# Minibinder mutations against an arthropod phosphatase

The target was low molecular weight phosphotyrosine protein phosphatase from Arthropoda.

Target sequence: MSNTKKKALFICLGNICRSPIAEGVFQKTVNDLNLGDEWEIDSAAIGGWHVGNPPDWRALDTLKKHNVPYNNHARQITAADFNYYDYIFGMDEANMKDLNKRAPKDSKAKLLLFGDFDPQGDRIIRDPYYDSDSKGFEKCYEQSVRCSKGFLEHIQKEEK

Starting binder sequence: SLEERLEKLIEKAEKGKIPDKEFALAMVAVFFMIAEKAFDKLPEKKQKEYQKFSPEKYEKLQKDREGKNAAKILKEMLDFLKKLLQ

In silico complex, binder last:
Amino acid sequence: MSNTKKKALFICLGNICRSPIAEGVFQKTVNDLNLGDEWEIDSAAIGGWHVGNPPDWRALDTLKKHNVPYNNHARQITAADFNYYDYIFGMDEANMKDLNKRAPKDSKAKLLLFGDFDPQGDRIIRDPYYDSDSKGFEKCYEQSVRCSKGFLEHIQKEEK
Amino acid sequence: SLEERLEKLIEKAEKGKIPDKEFALAMVAVFFMIAEKAFDKLPEKKQKEYQKFSPEKYEKLQKDREGKNAAKILKEMLDFLKKLLQ
């Protein structure tokens, strides 16, 4: 019980743009707080069309620029994930709709919009996949940093 | 037909009549949206073919700074999409 890690899963449509950034940033954030041993963190996709692929090169460049390690590959969310993870984060309202539709009746995971934890109130992490440049990826990184910190503050209050 | 319109667009790109790389990226996005809507109905073999093909071509187009290969990449994607949806 007390030895069990908290488990977070970051979800976007394809698991090559937004959720890899959120995953890497959250992992770095908990590591920087000396909480890395208390968390298990992963990401996955709603859709299957990128399964097995590395993140978009712009996501990897953004993470590298900010010294965030990342070496994971895309996978698709499964029904078992809803009972394995404590927290499952969507990036936008479409993700949340899909997550609620897919969740088994006996799901234990809390399904959360990651952007709800942004102290600046920027609730939606927009899909930058079809952008012509990397600006949307940089914004996703910035939002992920704020949301990671905001979420961790939120759960620290709940643990009191 | 959609195929005829896409082939005409590719011909314009080959002749340098498409404004820039941004237009080519928009057309590739349309290709991906069509394929993604069809993906779950595809046989597993075609699903795996799509998963290998799509990111390679999209990345190549995005890294093509002057758009020199835009028409070739669009043609390859059109041919792939036709085979995927058979």

All structures and effects on binding are a prediction model's estimates, not measurements.

## Binder helix 2 and the target's aromatic loops

The first candidate carried F32M and F39Q, both in binder helix 2, and its predicted binding was, in a word, worse. In the starting design, binder Phe32 lay against target Tyr129 and Tyr130, and binder Phe39 against target Gly48 and Trp49. The mutant could not be placed reliably on the target. Flexible methionine and polar glutamine may have been poor substitutes for flat rings on these aromatic loops. The starting design remained the parent, the best design so far and the basis for the next candidate.

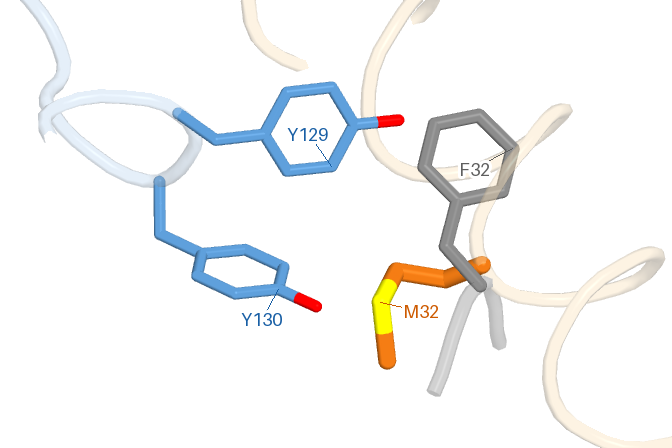
Binder mutation F32M, with the old side chain in gray, the new one in orange, and target Tyr129 and Tyr130 in blue. Only one of the repeated predictions is pictured each time, with dashes for its possible hydrogen bonds; a bond that most other predictions lack is treated as absent in the text.

Modelling V28E, also in helix 2, suggested much poorer binding. Binder Val28 had no consistent target contact, and the mutant had no dependable docking position, so the contacts did not explain the loss on this parent.

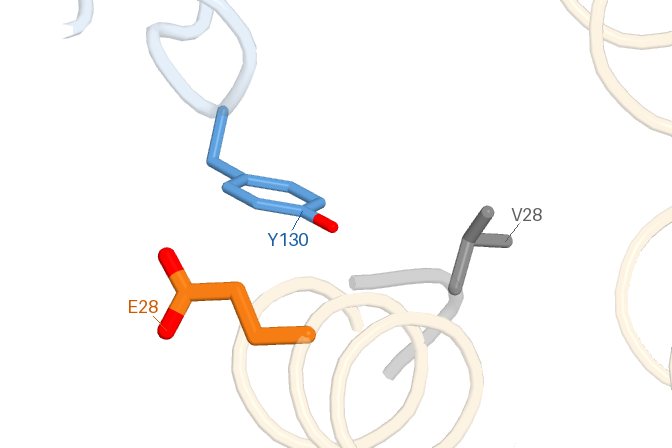
V28E overlaid on the parent's pose, with target Tyr130.

The predicted effect of F32I in helix 2 with K63L in helix 3 was much weaker binding. Binder Phe32 had rested on target Tyr129 and Tyr130, and binder Lys63 on target Trp57, but no convincing complex formed after the change. Isoleucine is hydrophobic yet lacks an aromatic face, which may have mattered, although the lysine replacement could also have been responsible.

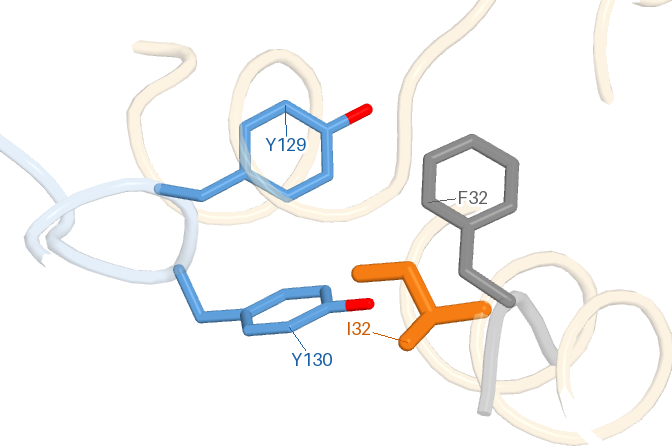
F32I overlaid on the parent's pose, with target Tyr129 and Tyr130.

## Around target Gly48 and Trp49

In short, the prediction for F39E in helix 2 with Q51V in helix 3 was far worse. Binder Gln51 had hydrogen-bonded to the backbone of target Gly48 and, like binder Phe39, leaned on target Trp49. A valine side chain cannot make that bond, and glutamate put a charge where a ring had been. Either change might explain why the mutant found no clear placement.

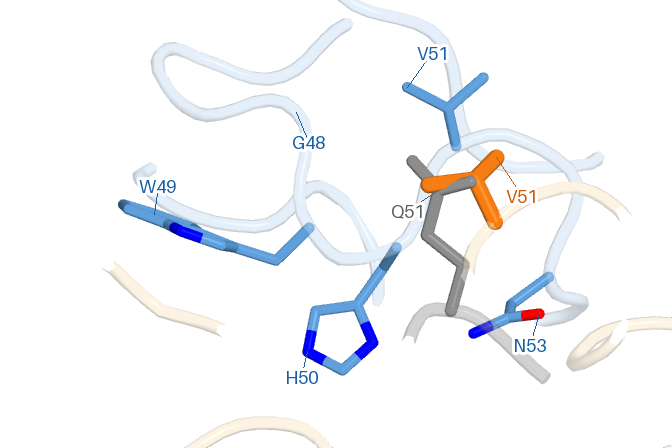
Q51V beside target Gly48, Trp49, His50, Val51 and Asn53.

Modelling F39E with Q51N likewise suggested much poorer binding, with no trustworthy complex. Asparagine kept an amide at binder position 51, but it is one carbon shorter than glutamine and may not have reached target Gly48. Because this candidate and the previous one shared F39E, that mutation alone could also have accounted for both results.

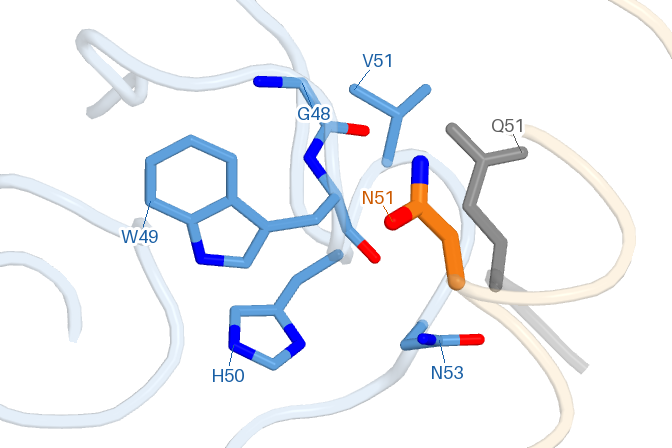
Q51N overlaid on the parent's pose, with target Gly48, Trp49 and Asn53.

## Target Ser132, Trp57 and the Trp49 loop

Binding was expected to become much weaker with E22L in helix 2 and E59K in helix 3. Binder Glu22 had hydrogen-bonded to target Ser132, and binder Glu59 had lain against target Trp57. Leucine removed the hydrogen-bonding group and lysine reversed a charge, but the mutant's position was too uncertain to show what either new side chain did.

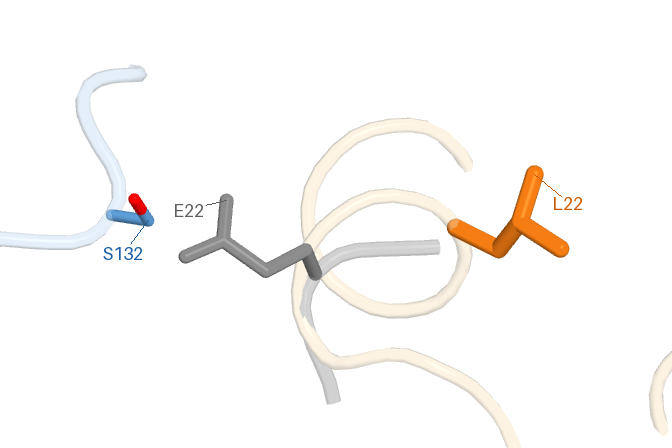
E22L overlaid on the parent's pose, with target Ser132.

The computed verdict on Y50N with E59K, both in helix 3, was far worse. Binder Tyr50 had pressed against target Trp49, and the small, polar asparagine offered much less surface to a tryptophan ring. No reliable complex emerged. The lost ring was a plausible cause, but so was the lysine introduced at the contact with target Trp57.

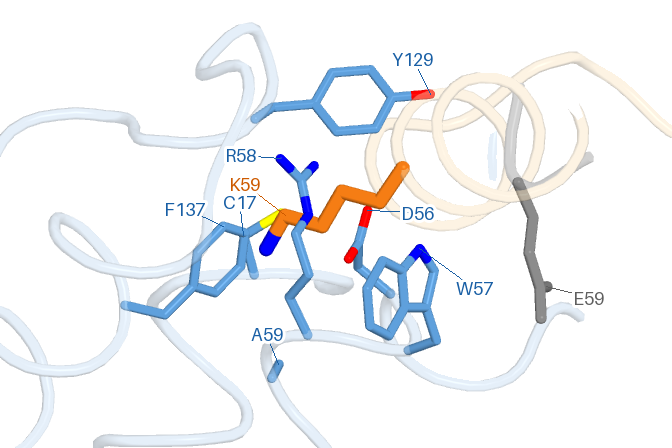
E59K overlaid on the parent's pose, with target residues including Asp56, Trp57 and Arg58.

Predictions for Q51H with Q62R, both in helix 3, pointed to poorer binding. The candidate replaced the glutamine that bonded to target Gly48 and the one that touched target Trp57, and its docking was uncertain. Histidine has a different hydrogen-bonding geometry, while arginine adds length and charge, so either could have fitted badly.

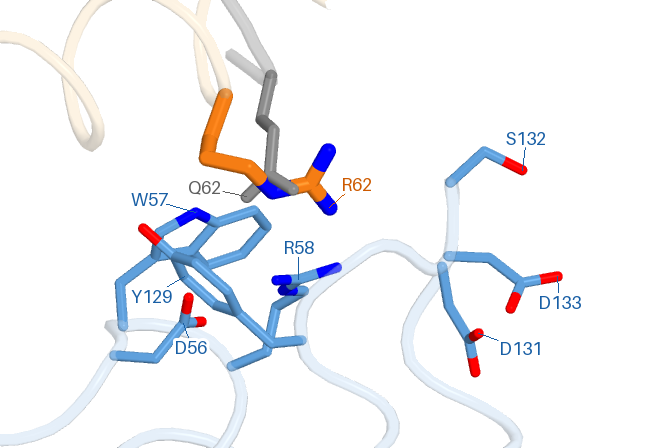
Q62R overlaid on the parent's pose, with target residues including Asp56, Trp57, Arg58 and Tyr129.

## Polar positions in binder helices 2 and 4

The modelled effect of E36K, in helix 2, was much weaker binding. Binder Glu36 had hydrogen-bonded to target Trp49 and Tyr130 while also lying against the tryptophan. A carboxylate can accept hydrogen bonds from an indole NH and a phenolic hydroxyl, whereas charged lysine cannot. That mismatch was a likely reason why this single mutation left no well-defined complex.

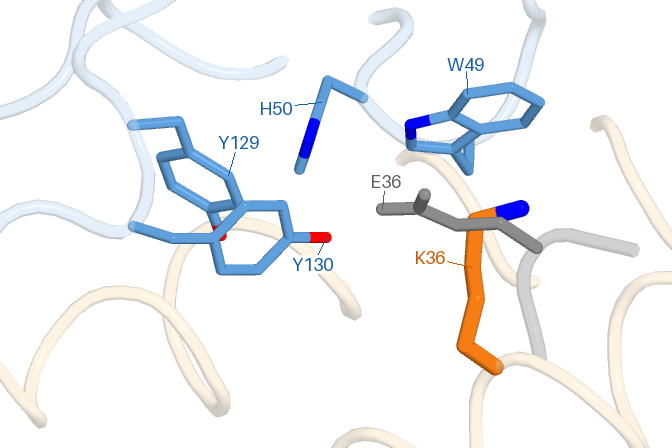
E36K overlaid on the parent's pose, with target Trp49, His50, Tyr129 and Tyr130.

Put briefly, N69E in helix 4 was predicted to be far worse. Binder Asn69 had made no lasting contact with the target, yet the mutant could not be docked with confidence. The contacts offered no explanation.

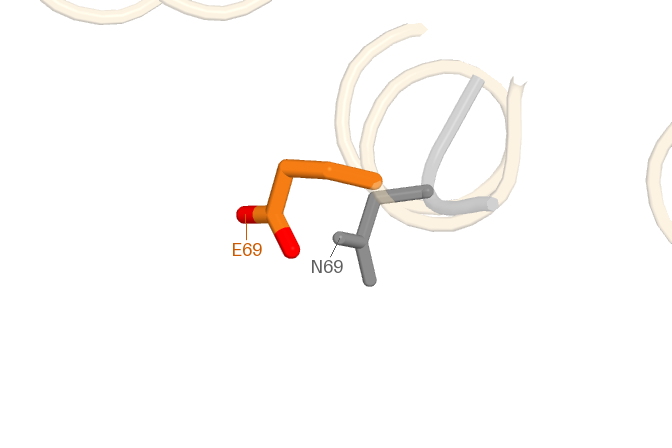
N69E overlaid on the parent's pose, with no target residue near enough to be drawn.

Modelling E36K in helix 2 with E59A in helix 3 suggested much poorer binding, again without a settled placement. The binder lost both the carboxylate that had bonded to target Trp49 and Tyr130 and the side chain that had touched target Trp57. Since E36K alone had already caused a large drop, the result said little about alanine at position 59. The starting design was still the parent.

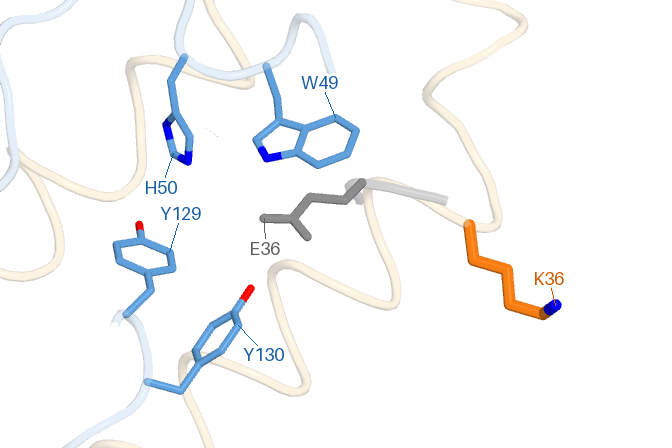
E36K from the double mutant overlaid on the parent's pose, with target Trp49, His50, Tyr129 and Tyr130.

## Target Asn53 and Pro54, and the aromatic loops

The predicted effect of Y58N with E59R, both in helix 3, was stronger binding. Binder Tyr58 had rested against target Tyr129 and hydrogen-bonded to its backbone, while binder Glu59 had touched target Trp57. In the mutant the binder shifted, bringing its Asn58 against target Asn53 and its Arg59 against target Pro54.

The shift reached other positions too. Binder Phe32 met target His50, binder Gln51 met target Val51, and binder Ser54 hydrogen-bonded to target Asn53. In exchange, binder Phe32 left target Tyr130, and the hydrogen bonds from binder Glu22 to target Ser132 and from binder Glu36 to target Trp49 disappeared. Broader contact along the target's His50 to Pro54 stretch may have outweighed those losses, though neither mutation could be credited alone. This candidate became the parent.

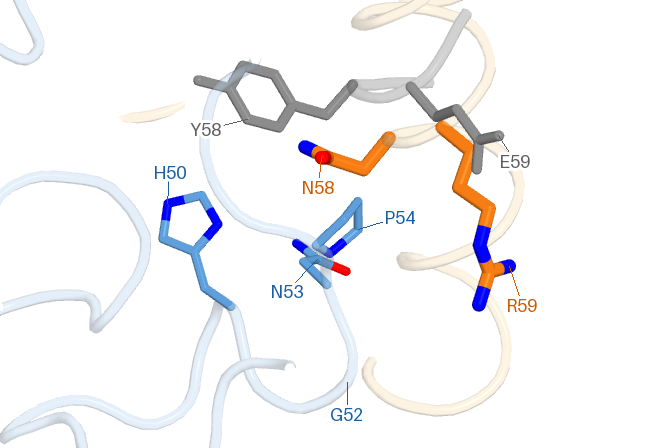
Y58N and E59R, with the old binder overlaid on the new pose beside target His50, Gly52, Asn53 and Pro54.

In a word, the prediction for L2K in helix 1 with F32L in helix 2 was worse. Binder Leu2 had nestled against target Tyr130, which lysine only grazed. Leucine at binder position 32 kept the contact with target Tyr129 but lost the one with target His50. Binder Glu36 gained hydrogen bonds to target Trp49 and Tyr130, but these apparently did not make up for the reduced packing against the target's rings.

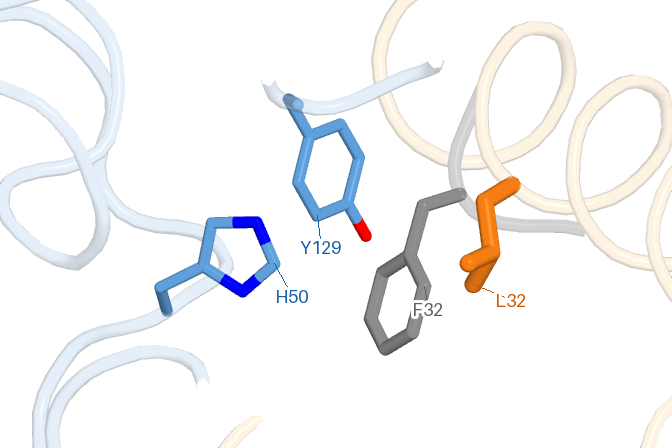
F32L beside target His50 and Tyr129.

Calculations on R5E in helix 1 with R59L in helix 3 suggested much poorer binding. Binder Arg5 had only brushed target Tyr130 and Asp131, and binder Arg59 had lain on target Pro54. The mutant had no reliable placement. A glutamate near target Asp131 might have been repelled, or leucine might have been a poor replacement for the long arginine side chain.

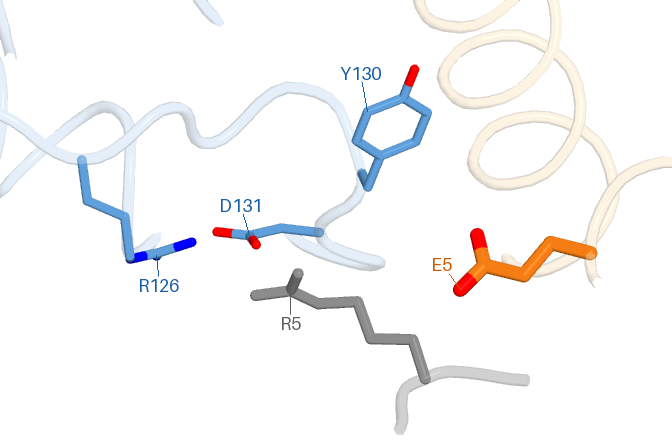
R5E overlaid on the parent's pose, with target Arg126, Tyr130 and Asp131.

The expected effect of L25Q with F39V, both in helix 2, was much weaker binding. Binder Leu25 had sat against target Ser132, and binder Phe39 had covered target Gly48 and Trp49. Making one polar and shrinking the other probably cost nonpolar packing, although the complex was too uncertain to confirm this. The parent remained the design carrying Y58N and E59R.

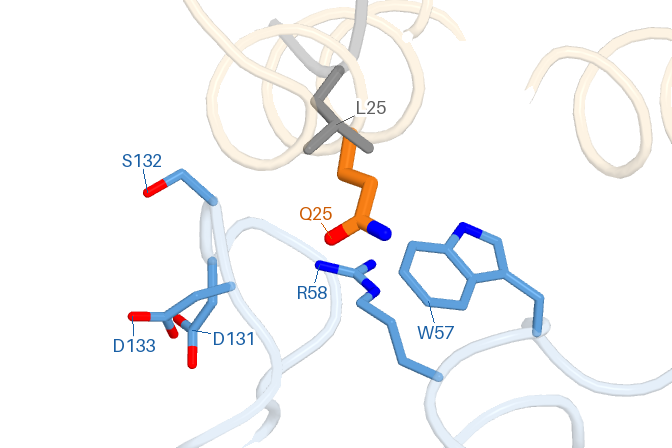
L25Q overlaid on the parent's pose, with target residues including Trp57, Asp131 and Ser132.

Summed up in a word, the prediction for S54A with N58Y, both in helix 3, was better. Binder Ser54 had hydrogen-bonded to target Asn53, which alanine hardly reached. Tyrosine at binder position 58 kept the asparagine's contact with target Asn53 and added target Pro54, so the original residue returned with different partners. Aromatic rings often pack well on proline, which may have offset the lost bond, and alanine also favors a helix. The two effects were not separated, and both mutations passed into the new parent.

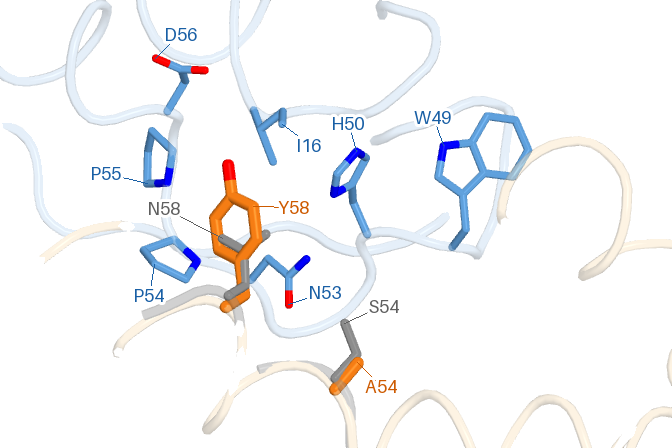
N58Y and S54A beside target residues including His50, Asn53 and Pro54.

## Around target Tyr129 and Asp56

Modelling V28E in helix 2 of this parent suggested better binding. Binder Val28 had only skimmed target Tyr129, whereas glutamate hydrogen-bonded to it, despite lying near the like charge of target Asp56. Binder Lys21 also came to rest on target Trp57, and binder Tyr58 on target His50. Binder Gln62 lost its hydrogen bond to the backbone of target Pro55 and its contact with target Asp56.

The same mutation had fared far worse on the starting design. The intervening shift, which moved binder position 58 off target Tyr129, may have let the glutamate reach that tyrosine. This time V28E was kept.

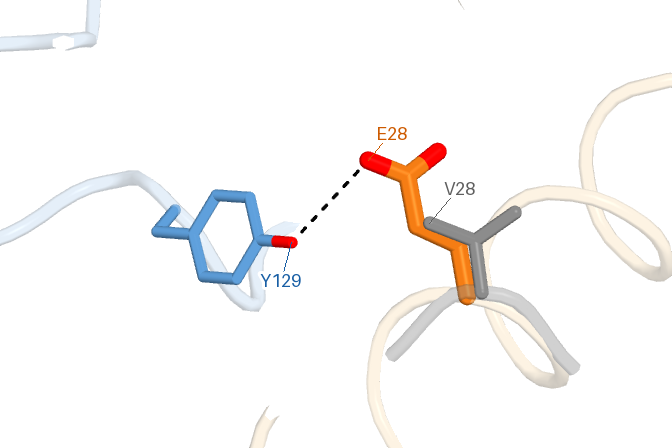
V28E beside target Tyr129.

## The whole interface

The best design carried V28E, S54A and E59R, with binder position 58 back at tyrosine. Its predicted binding was far better than that of the starting design, and its interface was modelled with confidence.

Final binder sequence: SLEERLEKLIEKAEKGKIPDKEFALAMEAVFFMIAEKAFDKLPEKKQKEYQKFAPEKYRKLQKDREGKNAAKILKEMLDFLKKLLQ

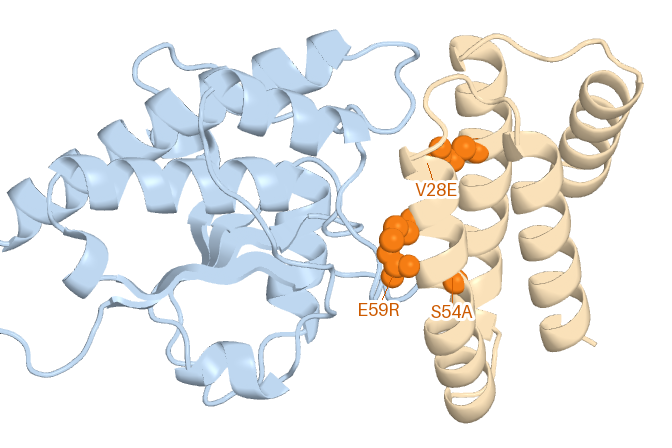
The final complex, with the target in pale blue, the binder in pale orange and the side chains that differ from the start as orange spheres.

The predictions favored aromatic side chains against this target's loops. Binder Phe32 lay on target His50 and Tyr129, binder Phe39 and Tyr50 on target Trp49, and binder Tyr58 along target His50, Asn53 and Pro54. Other nonpolar residues extended the surface, with binder Ala29 and Met33 on target Tyr130 and binder Leu25 on target Ser132.

Among polar residues, the predictions favored glutamate at binder position 36 beside target Trp49, and glutamine at 51 to reach the backbone of target Gly48. Glutamate at 28, bonded to target Tyr129, was favored only after the pose had shifted. Long polar side chains gathered at target Trp57, where binder Lys21 and Arg65 packed against the residue and binder Gln62 bonded to its backbone. Binder Arg65 also formed a salt bridge with target Asp61, although none of these three positions was tested alone.

The predictions argued against lysine at binder position 36 and against removing the rings at 32, 39 or 50, though the evidence on the rings came only from paired mutations. Overall, they favored broad packing on the target's Trp49 to Pro54 loop and its tyrosine pair, even at the cost of individual hydrogen bonds.